Nanobody variants against a Neisseria Arm DNA-binding domain

The target is an Arm DNA-binding domain-containing protein from Neisseria.

Target sequence: MKLNDRQIKNAKPAEKPFKLNDGKGLYLYINTSVGKLWRFDFSHNGKRKTLSIGKYPTVSLAEARQTAENARRLLASGQDPNRKSVNGKPLSVIPFGTLPPSGINTVKQD

Starting nanobody, numbered sequentially rather than by an antibody scheme: QVQLQESGGGLVQAGGSLRLSCAASGSDFSDSEMGWYRQAPGKQREFVAISHLDETAFAGSVKGRFTISRDNAKNTVYLQMNSLEPEDTAVYYCNVEDFFETYWGQGTQVTVSA

Folding the sequences together gives this model.
Amino acid sequence: MKLNDRQIKNAKPAEKPFKLNDGKGLYLYINTSVGKLWRFDFSHNGKRKTLSIGKYPTVSLAEARQTAENARRLLASGQDPNRKSVNGKPLSVIPFGTLPPSGINTVKQD
Amino acid sequence: QVQLQESGGGLVQAGGSLRLSCAASGSDFSDSEMGWYRQAPGKQREFVAISHLDETAFAGSVKGRFTISRDNAKNTVYLQMNSLEPEDTAVYYCNVEDFFETYWGQGTQVTVSA
């Protein structure tokens, strides 16, 4: 893990949007206005995708890391972390042990 | 294998317009940051415009004159350049970036004559 709360709080907009990387696909996107947006980049079924986790400070560094870890677990089981649950939330924001029933067992196989 | 193909460059008179295109292949980049940079002779490559999800941004020198758009079905990003000035003369590069990889096109020459 590369970021700390001081770095995030002190990040200021620049002329170009930029990213503060936390590792393993998770970063904070600093737009040119005041937006600090947690994002997680991943690949699923050959496609490059981004999970929009939420805005700092509403979503803390710890919460963003937990959401990214949930997304990584879903990916390991073959599921798309950006797919919506029955209540409209992405699967990655739901604790792993409470996922809704699925018609597909996604245990990784060779 | 990822490939970026730029097109639309050329010679234009000051005050004119050009539209650049960059078609990506080898992956779906709908969620990826795509953008345009440029490099004039003897200068460093500089940011021109970026599109990522619902966000866009422009270098101050091109604001109000350039617009960026995407057609995700065609995996393509566009740069509409209006009111061109001789100072816009450069090789324009398409860029696609995510956390894992950065891709660059070969560039397309834009020349704006007085």

All structures and binding effects here are model predictions, and experiments might show something different.

1. What does Ser27Glu/Leu53Thr/Phe99Asn do to the starting design? Ser27 in CDR1 grazes target Gly46 and Arg48, and Leu53 in CDR2 rests on target Arg39 and Thr50. Phe99 in CDR3 lies against target Asn21, Gly23, Lys24, Gly25 and Asp41. Result: The variant is predicted to destabilize the complex greatly, and no reliable pose emerges. Making two hydrophobic contact residues smaller and polar probably removes needed packing.

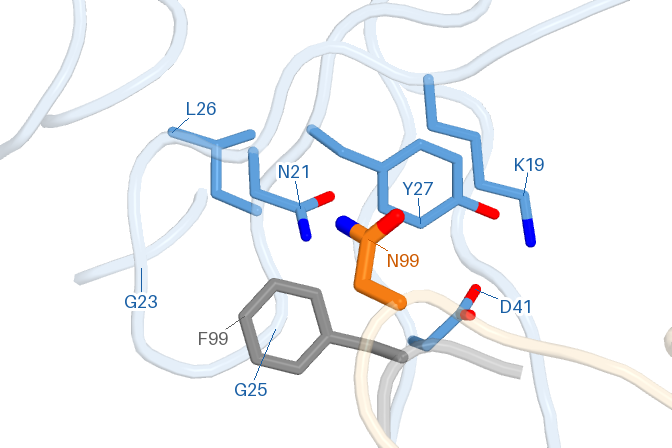
Phe99Asn, laid onto the earlier pose near target Asn21, Gly23 and Asp41, with the old side chain gray, the new one orange and target residues blue. Only one of the repeated predictions is pictured each time, with dashes for its possible hydrogen bonds; the description keeps to bonds found in a majority of the models.

2. How does Asp54Gly/Glu55Asp/Asp98Trp compare with the start? In CDR2, Asp54 has no lasting contact, while Glu55 touches target Tyr29 and Leu37 and hydrogen-bonds to target Asn31. Asp98 in CDR3 forms a salt bridge with target Arg48. Result: This variant comes out ahead in the prediction and becomes the working design. Gly54 makes no steady contact, and Asp55 meets target Val34 and pairs with Arg39. Trp98 covers target Arg48 and Lys49 and hydrogen-bonds to Thr50. Its broad ring may suit those long side chains, though the credit cannot be divided.

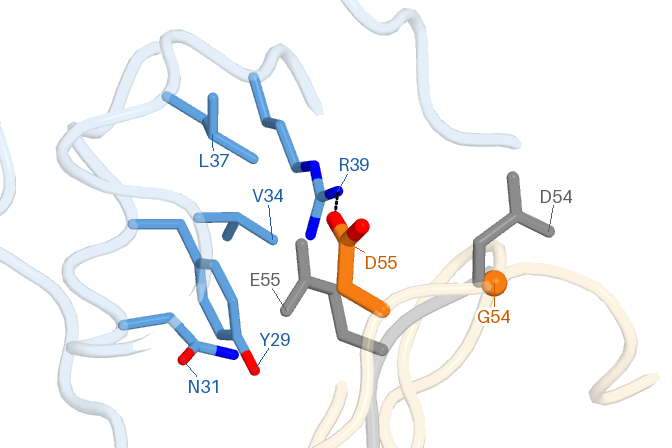
Glu55Asp and Asp54Gly beside target Tyr29, Asn31, Val34 and Arg39.

3. What follows from Asp55Glu/Trp98Asp, which keeps only Gly54 from that set? Asp55 contacts target Val34 and Arg39, and Trp98 spans target Arg48 to Thr50. Result: The variant is inferior by the score. Glu55 only brushes the target, and Asp98 regains the Arg48 salt bridge but gives up the ring's packing. The earlier gain therefore seems to need position 55, 98 or both.

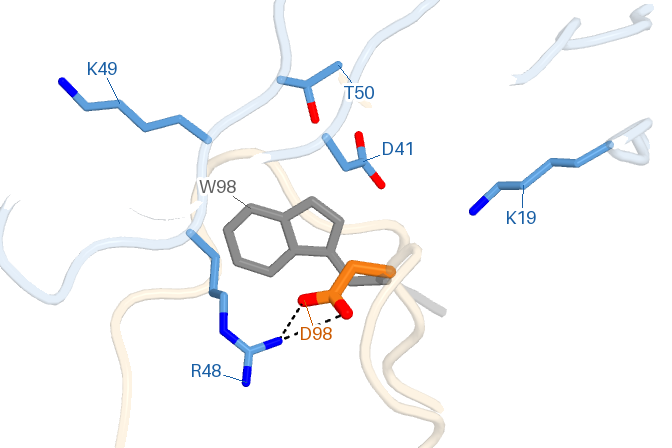
Trp98Asp near target Arg48, Lys49 and Thr50.

4. And Leu53Gly/Asp55Glu/Trp98Asp? This repeats the previous pair and also strips the leucine that lies on target Arg39 and Thr50. Result: It falls far behind the working design in the prediction, with no dependable pose. Only Leu53Gly separates it from variant 3, which suggests that the leucine supplies important packing or steadies CDR2.

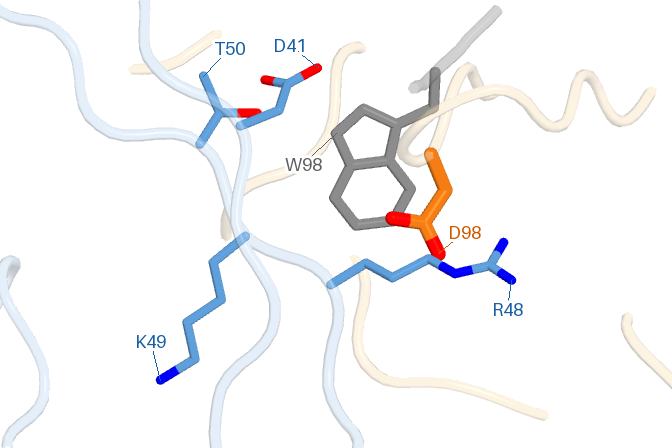
Trp98Asp with target Asp41, Arg48, Lys49 and Thr50.

5. How does Ala59Phe/Trp98Tyr/Phe100Ile fare? Ala59 in CDR2 grazes target Glu15. In CDR3, Trp98 covers target Arg48 and Lys49, and Phe100 sits on target Lys19, Asn21 and Tyr27. Result: The replacements are predicted to destabilize the complex severely. Phe59 packs against target Glu15, and Tyr98 hydrogen-bonds to the backbone of target Phe42 and Lys49, but Ile100 has no steady contact. The new contacts apparently fail to offset what is lost.

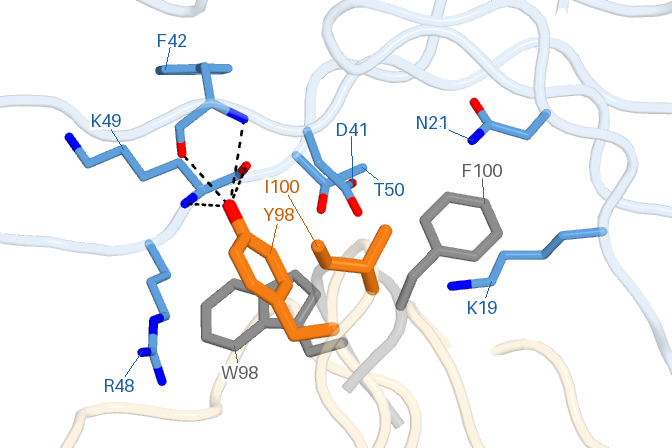
Trp98Tyr and Phe100Ile near target Lys19, Asn21, Phe42 and Lys49.

6. What is the effect of Asp31Asn/His52Asn? Asp31 in CDR1 touches target Lys49 and hydrogen-bonds to the Thr50 backbone. His52 in CDR2 lies on target Tyr29 and Arg39, hydrogen-bonding to the latter. Result: By the score, the variant is inferior. The binder's Asn31 bonds to the target's Arg48 backbone instead, and Asn52 hardly reaches either former partner. Shorter reach and the loss of a negative charge near a basic strand are both plausible costs.

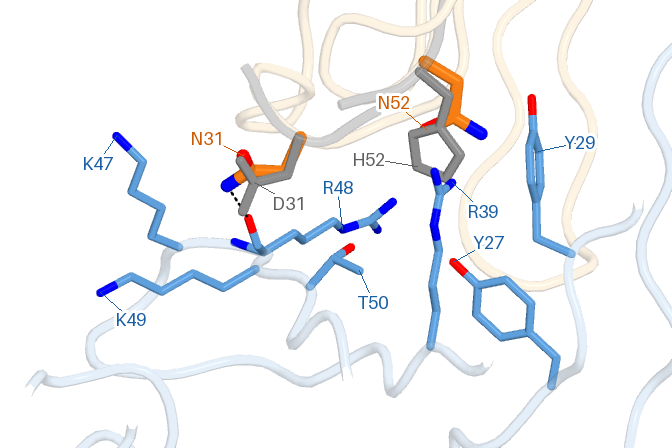
Asp31Asn and His52Asn among target Tyr29, Arg39, Arg48 and Thr50.

7. Where does Asp31Asn/Asp55Gln/Phe100Tyr land? Asp31 sits by target Lys49 and Thr50, Asp55 pairs with target Arg39, and Phe100 rests on target Lys19, Asn21 and Tyr27. Result: It lands far behind in the prediction and cannot be placed with confidence. Neutralizing two acids may weaken attraction to this positively charged face, although the added hydroxyl could also matter.

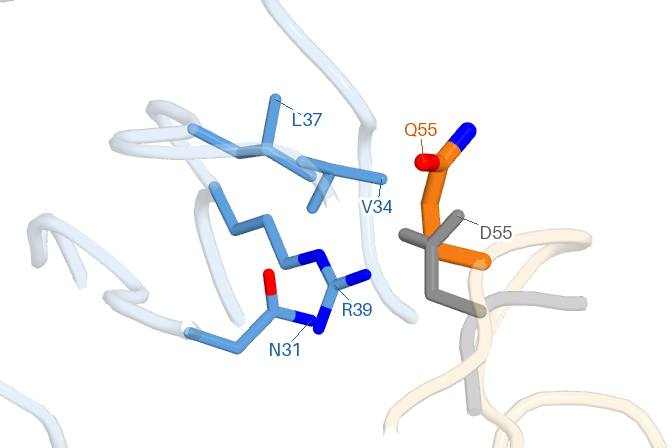
Asp55Gln near target Asn31, Val34 and Arg39.

8. What about Glu33Arg/His52Arg/Phe100Trp? Glu33 in CDR1 hydrogen-bonds to target Tyr29, His52 contacts target Tyr29 and Arg39, and Phe100 occupies the target's Lys19 patch. Result: A large destabilization is predicted, with no credible pose. Two new arginines near target Arg39 would probably be repelled, and the tryptophan may add crowding.

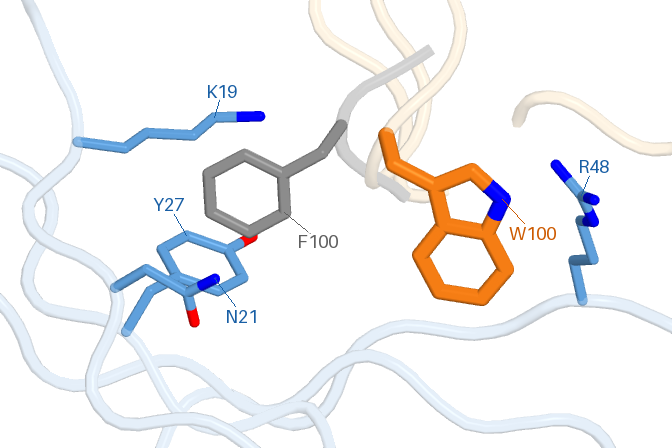
Phe100Trp, laid onto the earlier pose, with target Lys19, Asn21 and Tyr27.

9. What does Ile50Leu/Thr56Ser/Phe99Leu do? In CDR2, Ile50 touches target Pro17 and Thr56 skims target Asn31 and Ser33. Phe99 packs against target Asp41, Phe42 and Arg48, and its backbone hydrogen-bonds to Asp41. Result: The variant comes out behind in the prediction. The CDR2 contacts change little. Leu99 keeps its hold on target Asp41 but loses Phe42 and Arg48, so the smaller side chain may underfill this site.

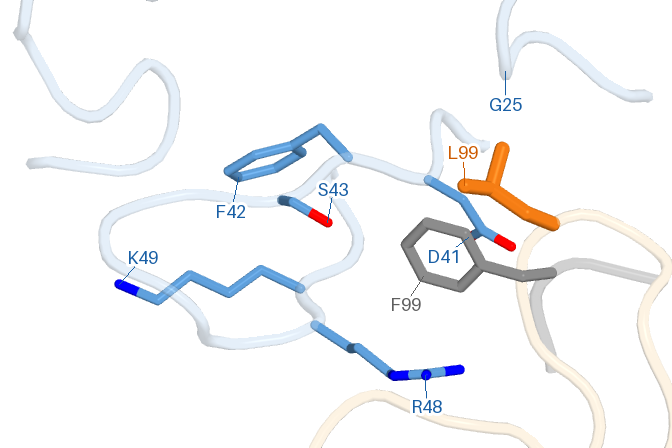
Phe99Leu beside target Asp41, Phe42 and Arg48.

10. How does Leu53Met/Glu97Thr compare? Leu53 bridges target Arg39 and Thr50, while Glu97 in CDR3 lightly touches target Lys16 and Lys19. Result: The pair is predicted to destabilize the complex. Met53 keeps only the Thr50 contact, and Thr97 just grazes target Lys19. Branched leucine may fit better than flexible methionine, but an acid near two lysines is also lost.

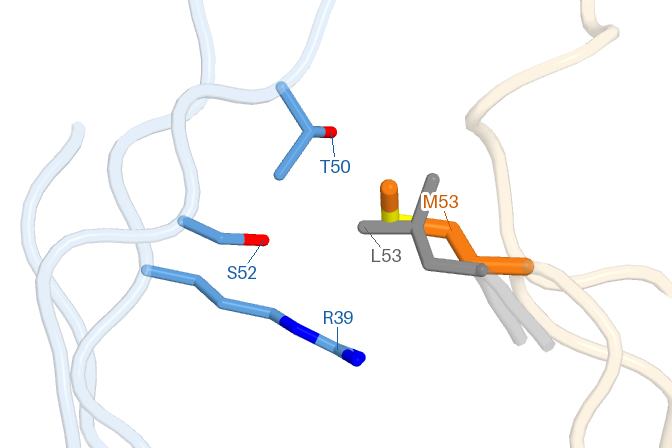
Leu53Met with target Arg39, Thr50 and Ser52.

11. What happens with Thr56Lys/Phe100Tyr? Thr56 skims target Asn31 and Ser33, and Phe100 lies on target Lys19, Asn21 and Tyr27. Result: This variant is inferior by the score. Lys56 stays peripheral, Tyr100 loses steady contact, and Trp98 no longer bonds to target Thr50. The hydroxyl may unsettle CDR3, and extra positive charge may suit this target poorly.

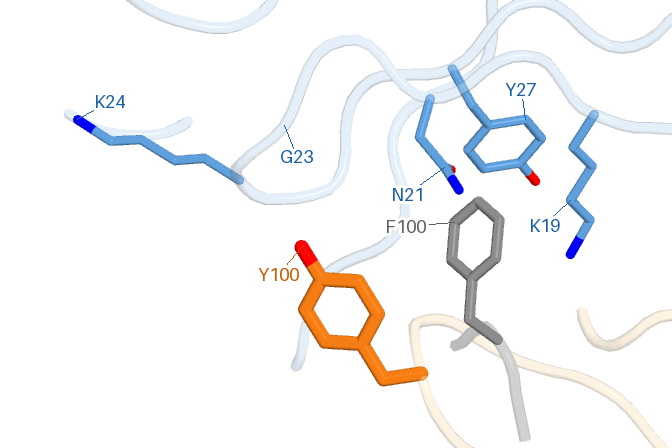
Phe100Tyr near target Lys19, Asn21 and Tyr27.

12. How does Asp55Glu/Trp98Glu turn out? Asp55 contacts target Val34 and Arg39, and Trp98 contacts target Arg48, Lys49 and Thr50. Result: The prediction puts it behind. Glu55 keeps Val34 without the salt bridge, and Glu98 touches only Arg48. As in variant 3, an acid at 98 seems a poor substitute for the ring, though position 55 changes both times.

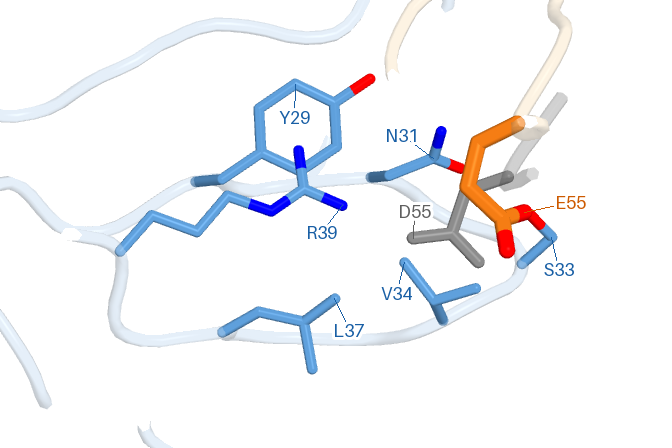
Asp55Glu beside target Asn31, Val34 and Arg39.

13. What comes of Asp28Asn/Asp31Leu/Ala57Pro? Asp28 in CDR1 has no steady contact in the working design, Asp31 engages target Lys49 and Thr50, and Ala57 in CDR2 touches target Pro17. Result: The complex is predicted to be much less stable. Asn28 gains contacts with target Lys47 and Arg48, Leu31 still meets Lys49 and Thr50, and Pro57 keeps Pro17. These contacts do not explain the drop; losing two negative charges or straining CDR2 might.

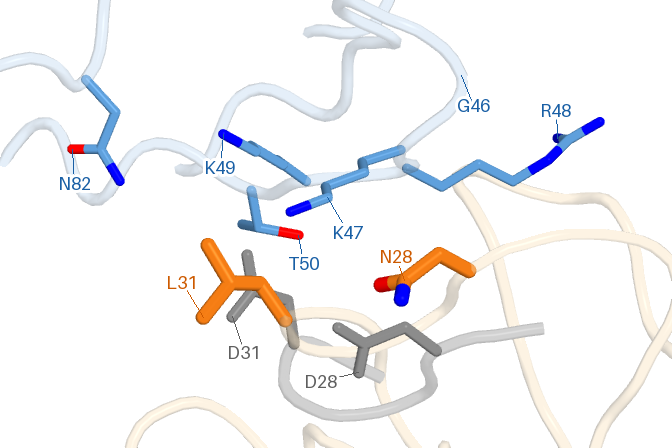
Asp31Leu and Asp28Asn along target Lys47, Arg48, Lys49 and Thr50.

14. What does Phe58Tyr/Phe100Asn bring? Phe58 in CDR2 grazes target Glu15, and Phe100 packs against target Lys19, Asn21 and Tyr27. Result: The variant is superior by the score and becomes the working design. Tyr58 still only grazes Glu15, Asn100 hydrogen-bonds to Lys19, and the binder's Ile50 regains target Lys16. A polar bond can apparently stand in for ring packing at 100, though neither replacement is tested alone.

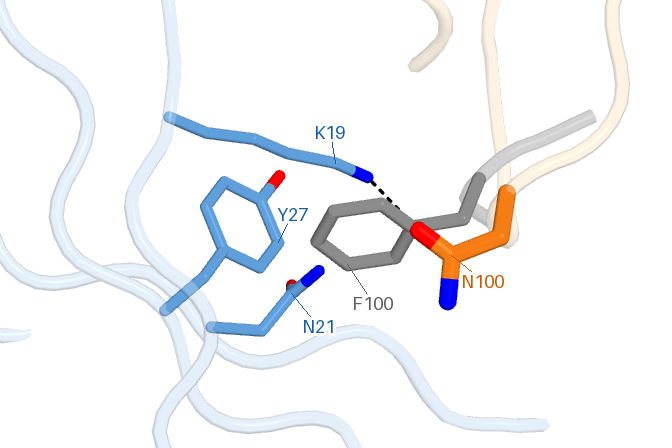
Phe100Asn with target Lys19, Asn21 and Tyr27.

15. How does His52Trp/Ala59Thr fare? His52 lies on target Tyr29 and hydrogen-bonds to Arg39, while Ala59 sits at the edge of target Glu15. Result: It comes out far behind in the prediction. Thr59 bonds to Glu15, and Trp52 keeps the packing but not the hydrogen bond. Asp55 also loses its salt bridge to target Arg39, suggesting that the bulkier ring disturbs its CDR2 neighbors.

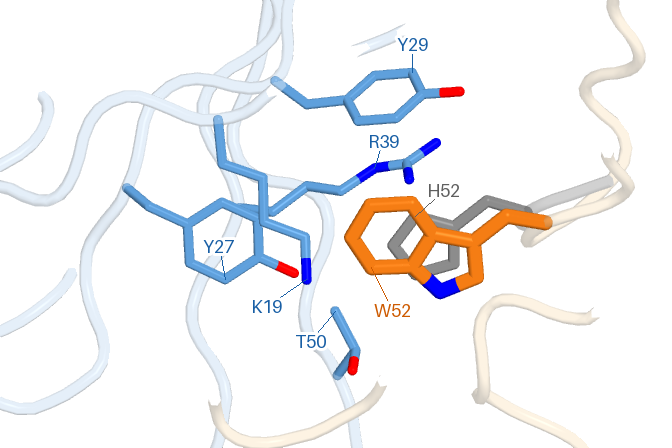
His52Trp near target Tyr27, Tyr29 and Arg39.

16. What is predicted for His52Met/Glu97Asp/Asn100Phe? His52 contacts target Tyr29 and Arg39, Glu97 has no lasting contact, and Asn100 bonds to target Lys19. Result: The variant is far inferior by the score, and the pose shifts. Met52 lies on target Tyr29 and Val34, Asp97 brushes Lys19, and Phe100 touches only Tyr27. Both Met52 and Leu53 lack contact with target Arg39, which may account for the drop.

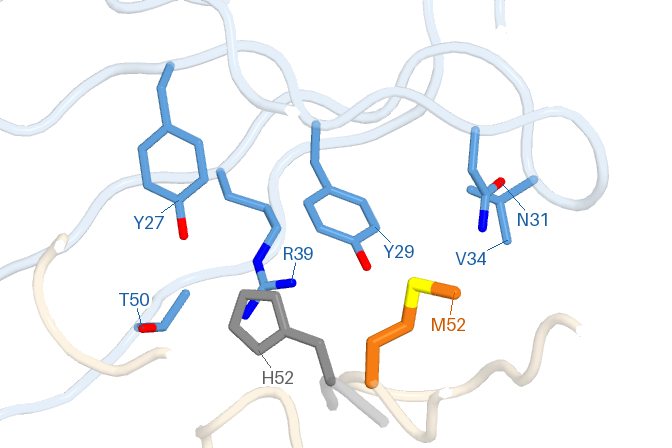
His52Met among target Tyr29, Val34 and Arg39.

17. And His52Met/Asp55Glu/Asn100Phe? His52 and Asn100 start from the same contacts, and Asp55 touches target Val34 and pairs with Arg39. Result: This set is predicted to stabilize the complex and becomes the working design. Met52 packs against target Tyr29 and Arg39, Glu55 keeps Val34 without the salt bridge, and Phe100 covers Lys19, Asn21 and Tyr27. Variant 16 differs only in having aspartate at 55 and 97, so Met52 and Phe100 seem to need glutamate at one or both.

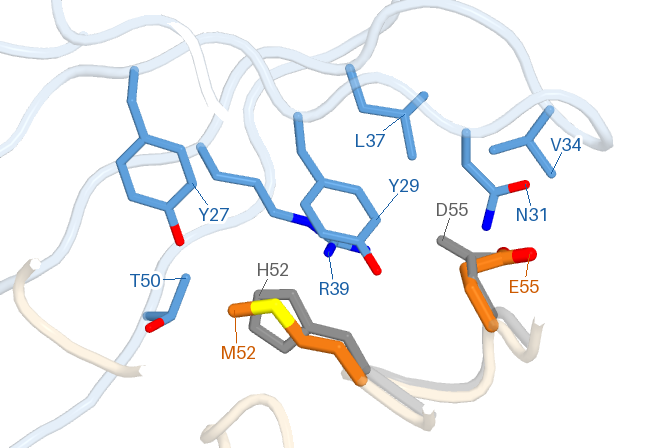
His52Met and Asp55Glu beside target Tyr29, Val34 and Arg39.

18. What does Trp98Thr/Phe99Leu/Tyr103Phe do to CDR3? Trp98 spans target Arg48 to Thr50, Phe99 contacts target Asp41, Phe42 and Arg48, and Tyr103 skims Arg48. Result: The prediction places it far behind, without a trustworthy pose. Removing two adjacent rings probably takes away much of the loop's packing surface.

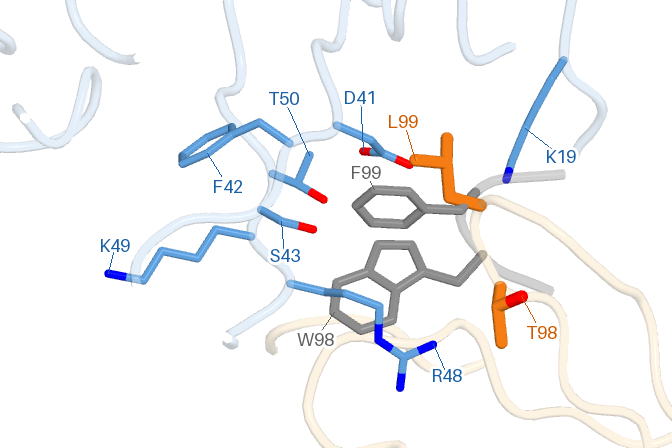
Phe99Leu and Trp98Thr near target Asp41, Phe42, Arg48 and Lys49.

19. How does Leu53Met/Phe100Gln compare? Leu53 rests on target Arg39 and Thr50, and Phe100 on target Lys19, Asn21 and Tyr27. Result: A large loss of stability is predicted. Met53 moves to target Ser52, Gln100 merely brushes Asn21, and Asp31 loses its packing on target Lys49 and Thr50. Glu33 gains salt bridges to target Lys19 and Arg39, but these apparently cannot replace the packing.

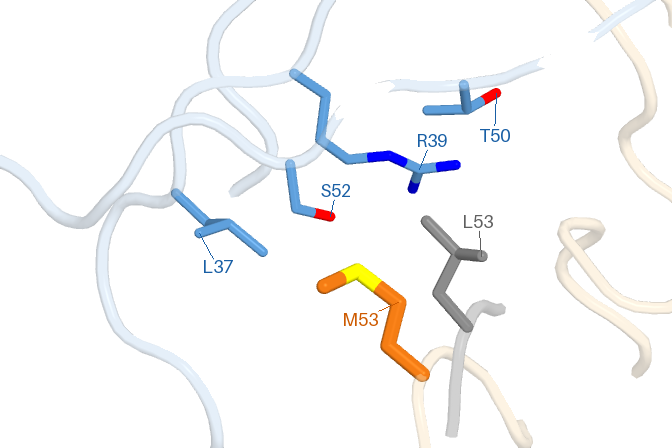
Leu53Met with target Arg39, Thr50 and Ser52.

The best design overall is variant 17, which is far superior to the start by the score and has a confidently modelled interface. Its net replacements are His52Met/Asp54Gly/Phe58Tyr/Asp98Trp.

Final sequence: QVQLQESGGGLVQAGGSLRLSCAASGSDFSDSEMGWYRQAPGKQREFVAISMLGETAYAGSVKGRFTISRDNAKNTVYLQMNSLEPEDTAVYYCNVEWFFETYWGQGTQVTVSA

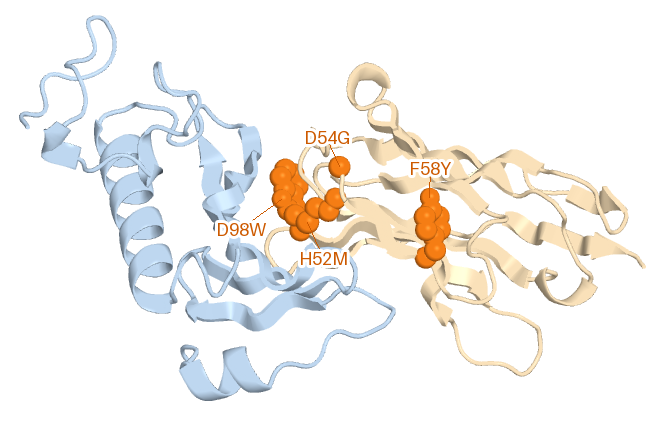
The final complex, with the target pale blue, the binder pale orange and the side chains that differ from the start as orange spheres.

The predictions favor a binder that lays hydrophobic side chains across the target's basic strands. In CDR3, they favor tryptophan at 98 over target Arg48, Lys49 and Thr50, and phenylalanine at 99 against target Asp41 and Phe42. Position 100 takes phenylalanine on target Lys19, Asn21 and Tyr27, or, in one setting, asparagine bonded to Lys19. In CDR2, leucine at 53 is preferred on target Arg39 and Thr50. Histidine or methionine fits at 52 between target Tyr29 and Arg39, with methionine succeeding only alongside Glu55 and Glu97.

The predictions also favor acids around this packing. In the final model, Asp28 pairs with target Lys47, Glu101 pairs with target Arg48, Asp31 bonds to the target's Thr50 backbone and Glu33 bonds to target Tyr29. They disfavor variants that add positive charge, neutralize the CDR1 acids, shrink 53, 98 or 99, or put a bulky residue at 52. Because every variant combines replacements, most of these preferences remain inferences.